# Designing a minibinder for a TetR family regulator

The target is a TetR family transcriptional regulator from Actinomycetes.

Target sequence: MPRPTTPRSTTPRPTTPRATATRDALYLAGLRRFASDGWRTARVRDIVADAGQGNDSAINYHFGGRAGLLREVLDRGVLRMEAERRADLRTWASSPPDLAEIVRAVVSPLADLLDDDEGRWTLRVIGQMGALAEVGRTVNTGPVADTALQDQLEMLVAAATAACGPDLARHRVRQFIVMLTAELAARACDPPEVGPPHGTYVADLIDGFAGGLARPAPRP

Starting binder sequence: SRSATLEDILRFFRSLPPTPNVQALIARAEALLAAVDRGDISDEEADEQIDELLADVEVLKFMSGF

Modelled complex:
């Protein structure tokens, strides 16, 4: 099935099977290097070499530059989760969730990325970004600003407000995002046999975050 | 053009809360714009530095969705 036709970069979409295969190889090599070397420090030469390309200009042709490749990585990460999150939002329109169900819905698609190498690399990139002071403080612009996740997080703030008031609820949800992305990035770096089994790990993570978000405000 | 791209980048950074990171990005973009306008930087180096600033734009946009 072809990808949506809405432009996301200055580079035209590839129109041939060879160009598509090259673009996908560059995407995966870029993702791996952003995960291992850092999104700010990963080098175009290393990405190109890992993808089996002999020419640094391949990144410019397919993505409009290193920044365009990074955008592709982030867009594909969002896309992998978007359908599941939208399905939950549709269900909730007629069956309103409690706070714990919203936490599960935020966490579960991210935790599902632990299932394969591409997903684990994606979590490691997201973890690097979750540590930024700008988390939850920047102006929503562009295509990623209208994600299902953003809608779910707004609902989570509303649900947590009942427990602790609006100011603390917003602060707690920001803390939750920072801790969640850091924890999943760390888990993505571990061999699968380290720590509790996946199902127990995810259930325990959801329960702990839901409990923390639902606590009443501290007494004066 | 390079100047137009840098002006768009600056417009975005100036719309953000002025954290020390954002202030540093503004200073870098302003210095690069001045260098481009004066012809004090090669096309290759200007393109590389613009690409670095565009990567920061992408990250900040992504994190706004959280």
């Amino acid at each position: 099935m072809p990808r949506p036709t809405t432009p996301r970069s200055t580079t035209p979409r590839p129109t041939t099977p060879r160009a598509t295969a090259t673009r996908d190889a560059l995407y995966l090599a870029g993702l791996r290097r952003f995960a291992s070397d850092g999104w700010r420090t990963a080098r175009v030469r290393d990405i190109v070499a890992d993808a089996g390309q002999g020419n640094d200009s391949a990144i410019n042709y397919h993505f409009g530059g290193r920044a365009g490749l990074l955008r592709e990585v982030l867009d594909r990460g969002v896309l992998r989760m978007e359908a599941e999150r939208r399905a939950d939002l549709r269900t909730w329109a007629s069956s309103p969730p409690d706070l714990a169900e919203i936490v599960r819905a935020v966490v579960s698609p991210l935790a599902d990325l632990l299932d394969d190498d591409e997903g684990r690399w994606t979590l490691r990139v997201i973890g690097q970004m979750g540590a930024l002071a700008e988390v939850g403080r920047t102006v929503n612009t562009g295509p990623v600003a209208d994600t299902a996740l953003q809608d779910q997080l707004e609902m989570l703030v509303a649900a947590a407000t009942a427990a602790c008031g609006p100011d603390l609820a917003r602060h707690r949800v920001r803390q939750f995002i920072v801790m969640l992305t850091a924890e999943l990035a760390a888990r993505a770096c571990d061999p699968p046999e380290v720590g509790p089994p996946h199902g127990t790990y995810v259930a325990d993570l959801i329960d702990g975050f839901a409990g923390g978000l639902a606590r009443p405000a501290p007494r004066p | 053009s390079r100047s137009a791209t840098l002006e768009d980048i600056l417009r975005f950074f100036r719309s953000l809360p002025p954290t020390p990171n954002v202030q540093a990005l503004i200073a870098r973009a302003e210095a690069l714009l001045a260098a481009v306008d004066r012809g004090d930087i090669s096309d290759e180096e200007a393109d590389e530095q613009i690409d670095e600033l565009l990567a920061d734009v992408e990250v900040l946009k992504f994190m706004s969705g959280f």

All structures and outcomes here are computed, so experiments might tell a different story.

## Helices 2 and 3 of the binder

Problem: What does A55R/E58D, in helix 3, do to the starting binder?

Solution: The predicted effect is strongly negative. In the parent, A55 rests against target A67 and E58 forms a salt bridge with target R71. The mutant cannot be placed reliably. Arginine may be too bulky and positive for this arginine-rich surface, or aspartate too short to reach R71.

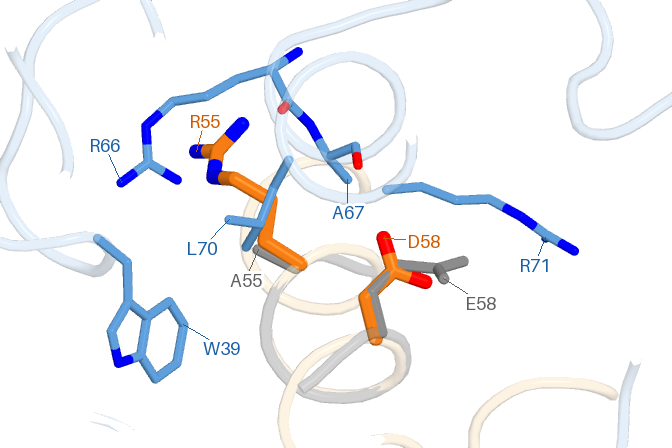
A55R/E58D laid onto the parent's pose near target W39, R66, A67 and R71, with old side chains gray, new ones orange and target residues blue. In every panel, a dashed line is a polar contact in that particular model; the text follows the consensus of the predictions, so the two can differ.

Problem: How does V22N/E58K, spanning helices 2 and 3, fare?

Solution: It scores far below the parent, again with no trustworthy binding position. The parent's V22 lies against target E134, and its E58 pairs with target R71. Lysine would turn that attraction into repulsion, a plausible cause, though the polar replacement at 22 may contribute.

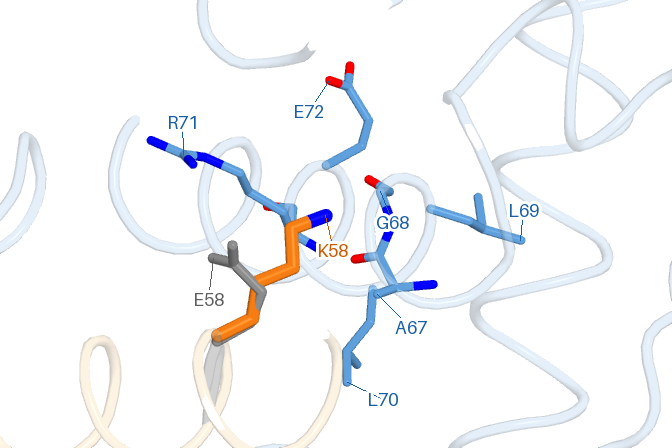
E58K laid onto the parent's pose, with target A67, L70, R71 and E72.

Problem: What follows from N21Y/E52D, in the same two helices?

Solution: The pair is predicted to strengthen binding and becomes the parent. Binder N21 hydrogen-bonds to target E134, whereas the larger tyrosine hydrogen-bonds to target R40 and leans on L132. Binder E52 has no lasting partner, but D52 makes a salt bridge with target R66. Nearby, binder T19 and L60 leave target E134, and L60 settles on V135. Either replacement, or both, could supply the gain.

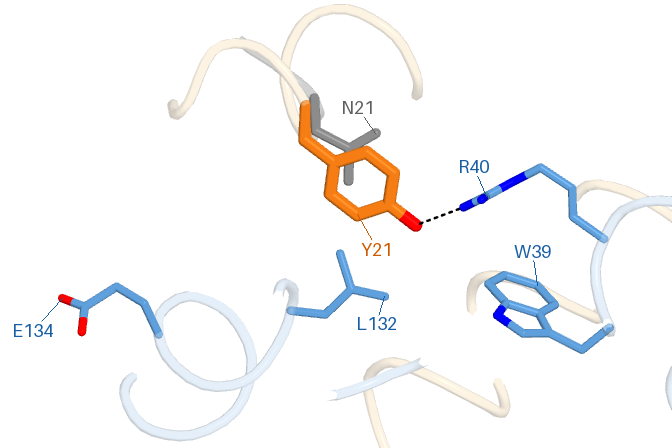
N21Y beside target W39, R40, L132 and E134.

Problem: What happens with V59L/F62H, in helix 3?

Solution: This mutant is predicted to be very harmful. Leucine keeps valine's contacts with target W39 and M129 and adds L70. The parent's F62, however, fills a hydrophobic pocket of target L74, V78, I126, M129 and V144. Histidine retains only L74 and hydrogen-bonds to target D75, while the binder shifts. A smaller, polar ring probably suits the pocket poorly, although V59L is not tested alone.

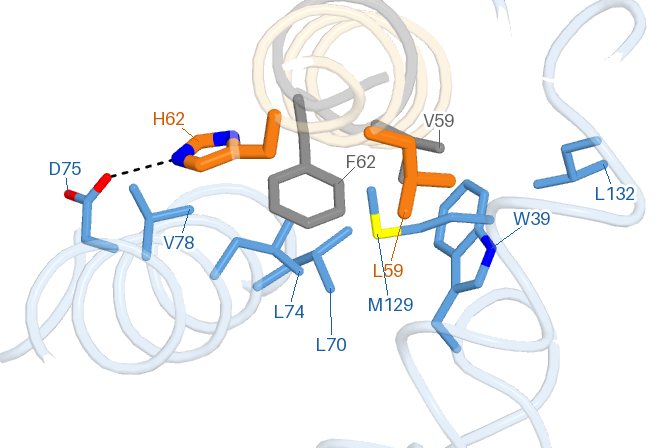
V59L/F62H among target W39, L70, L74, D75, V78 and M129.

## Helix 1 and the acidic stretch of helix 3

Problem: Does the charge reversal E7R, in binder helix 1, matter?

Solution: It is predicted to be harmless, with no real gain, and the parent stays. Neither side chain keeps in touch with the target, which likely explains the indifference.

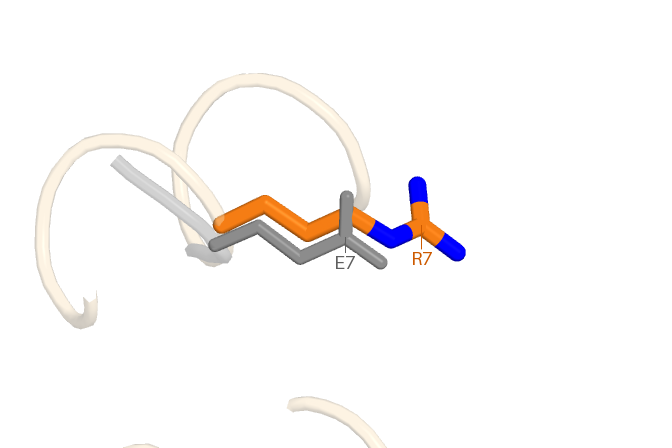
E7R, with no target residue close enough to be drawn.

Problem: What is the effect of D51S, in helix 3?

Solution: The predicted effect is negative. Binder D51 sits against target G65 and R66 and hydrogen-bonds to the backbone of R66 and A67. Serine only grazes R66 and A67. Exposed backbone NH groups at the start of a helix welcome a carboxylate, so a short, neutral side chain is probably a poor substitute.

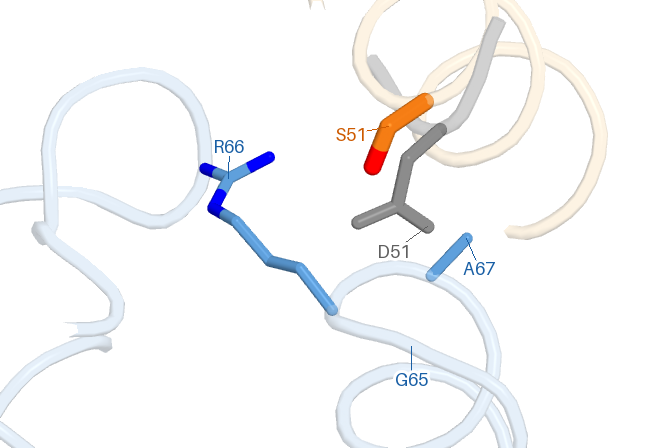
D51S beside target G65, R66 and A67.

## Around target W39 and L132

Problem: How does Y21L/M63Q, in helices 2 and 3, compare with the parent?

Solution: It scores about level and is not carried forward. Leucine gives up tyrosine's contacts with target R40 and L132. Binder M63 lies on target M129 and A133, while glutamine lies on M129 and L132 and hydrogen-bonds to the M129 backbone. Either the changes offset each other, or neither position is very demanding.

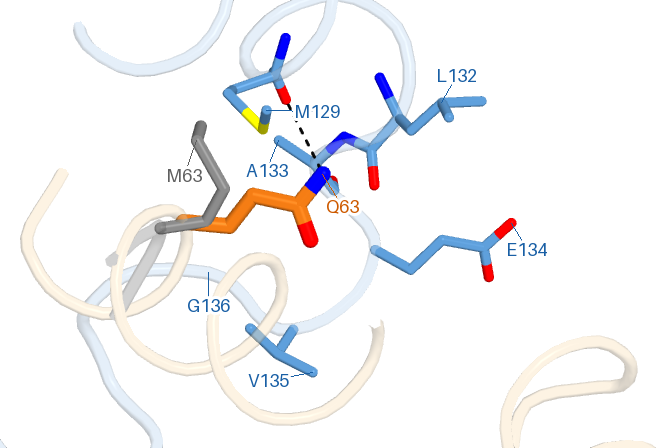
M63Q with target M129, L132, A133 and their neighbors.

Problem: What about A55I/D56Y, side by side in helix 3?

Solution: Binding is predicted to weaken. Isoleucine extends alanine's contacts with target W39 and A67 to R66 and L70. Tyrosine stays on target W39 but trades aspartate's salt bridge with R40 for a hydrogen bond and packing. The extra contact may not repay the lost charge, or isoleucine may crowd a tight spot.

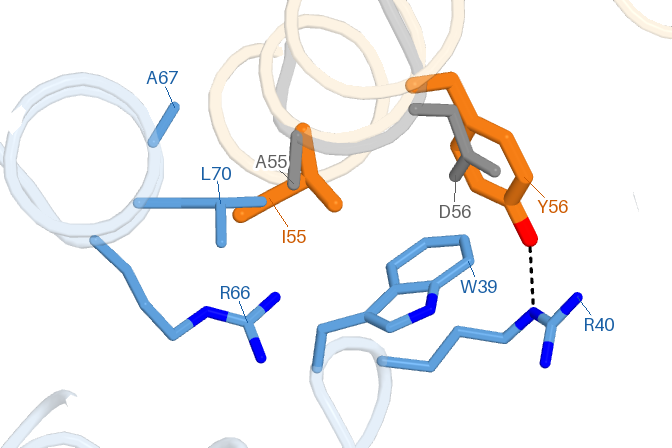
A55I/D56Y against target W39, R40, R66, A67 and L70.

## The binder's C-terminal end

Problem: What does F66S do at the binder's last residue?

Solution: The mutant scores far below the parent. Binder F66 nestles against target L149 and I177, whereas serine finds no stable partner. The binder moves, and its F62 loses target I126. Since this replacement comes alone, it suggests that the terminal ring is a hydrophobic anchor.

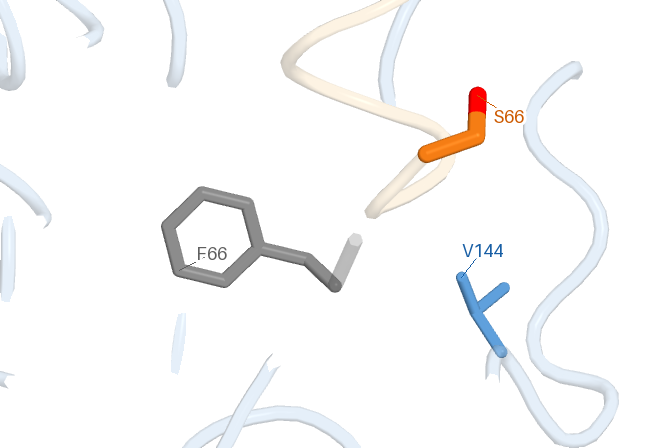
F66S near target V144, with the old binder laid onto the new pose.

Problem: How does A55K/S64I, in helix 3, turn out?

Solution: Its predicted effect is strongly negative. Binder K55 keeps target W39 and hydrogen-bonds to the R40 backbone, but loses A67 and brings a positive charge close to target R66. Binder I64, like serine, touches target V139 and hydrogen-bonds with T141, but loses G136. The binder shifts, and its D51 lets go of the R66 and A67 backbone. Bulk and repulsion at 55 are plausible causes, though S64I may share the blame.

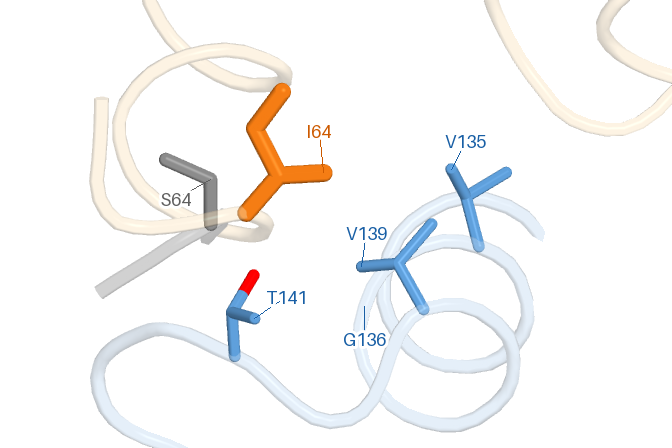
S64I near target V135, G136, V139 and T141, with the old binder laid onto the new pose.

## The hydrophobic pocket and the target's arginines

Problem: What comes of Y21W/F62W, with tryptophan in both helix 2 and helix 3?

Solution: The pair is predicted to be harmless but no better, so the parent remains. Binder W21 loses the bond to target R40 and lies on L132 and V135. Binder W62 keeps target L74, V78 and M129, exchanges I126 and V144 for R71 and P143, and hydrogen-bonds to the L74 backbone. In the shifted pose, binder D51 trades its backbone bonds for a salt bridge with target R66, and binder E48 pairs with target R43 and R45. These gains may balance the losses.

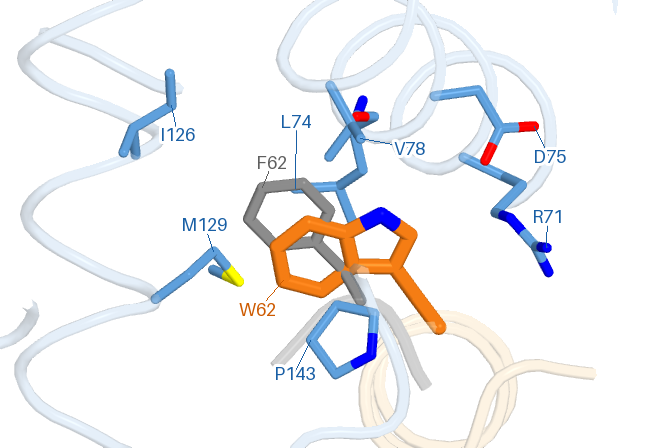
F62W among target R71, L74, V78, I126, M129 and P143.

Problem: What does D52Q, in helix 3, do?

Solution: It is predicted to be harmful. Binder D52 forms a salt bridge with target R66, which neutral glutamine merely brushes. Charge seems to matter, but so does geometry, since the original glutamate makes no steady contact either.

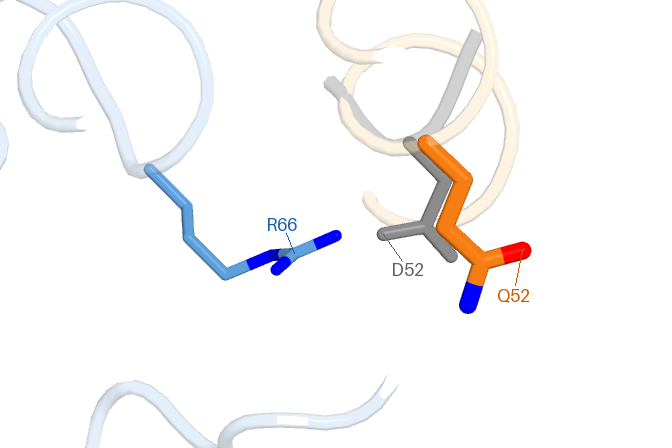
D52Q beside target R66.

Problem: How does F62W fare with a replacement in the loop after helix 1, as L16A/F62W?

Solution: Predicted binding weakens sharply. Binder L16 rests on target V139, which alanine hardly reaches. Binder W62 holds target L74, I126 and M129 but loses V78 and V144. Tryptophan is tolerated alongside Y21W, so suspicion falls on L16A, though the ring sits differently here and neither replacement is isolated.

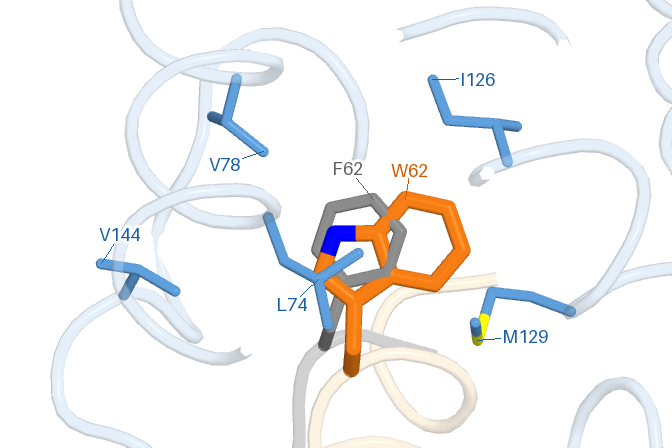
F62W with target L74, V78, I126, M129 and V144.

Problem: What happens when D56E lengthens an acidic side chain in helix 3?

Solution: The replacement is predicted to be helpful, and this mutant becomes the parent. Both residues lie on target W39 and form a salt bridge with R40. Farther off, the backbone of binder F66 gains a hydrogen bond to target R137. Extra reach may ease the pairing with R40, but the local contacts alone do not explain the gain.

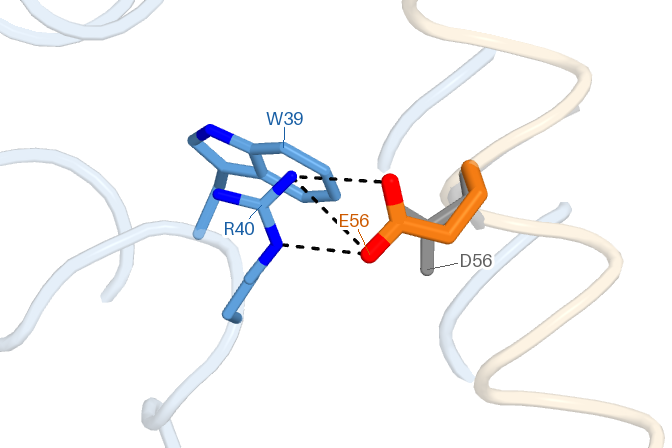
D56E beside target W39 and R40.

Problem: What is the result of L16K/F62L, in the loop and helix 3?

Solution: It scores far below the new parent. Binder K16 still touches target V139, as leucine does. Binder L62 keeps target L74 and M129 and adds V144, but loses V78 and I126. The binder shifts, and its F66 loses the bond to target R137. Leucine may underfill the pocket, while lysine may be a poor stand-in for the loop's hydrophobic residue.

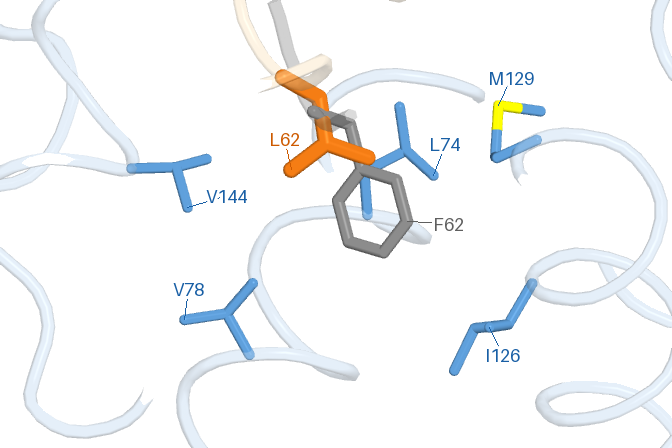
F62L with target L74, V78, I126, M129 and V144.

## What this target wants from a binder

The best design carries N21Y/E52D/D56E. It scores far above the starting binder, and its interface is predicted with confidence.

Its sequence is: SRSATLEDILRFFRSLPPTPYVQALIARAEALLAAVDRGDISDEEADEQIDDLLAEVEVLKFMSGF

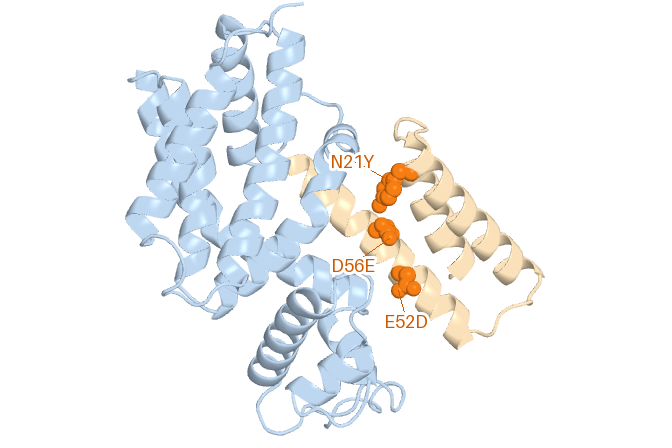
The whole final complex, with the target pale blue, the binder pale orange and side chains that differ from the start as orange spheres.

The predictions favor an interface carried by binder helix 3, acidic along one stretch and hydrophobic toward its end. Single replacements support binder D51 against the backbone of target R66 and A67, binder D52 against target R66, and binder E56 against target R40. Binder E58 appears to suit target R71, although it is only changed in pairs.

The binder's F66 provides a large hydrophobic group for target L149 and I177. Binder position 62 seems to need a large aromatic ring for the pocket around target L74, V78 and M129, with phenylalanine the safest choice. Paired replacements also argue, less firmly, for keeping binder A55 small and L16 hydrophobic, while binder positions 7, 21 and 63 look more forgiving.

The modelled results warn against positive charge facing the target's arginines, against neutralizing the acids that meet them, and against small or polar side chains at the aromatic anchors.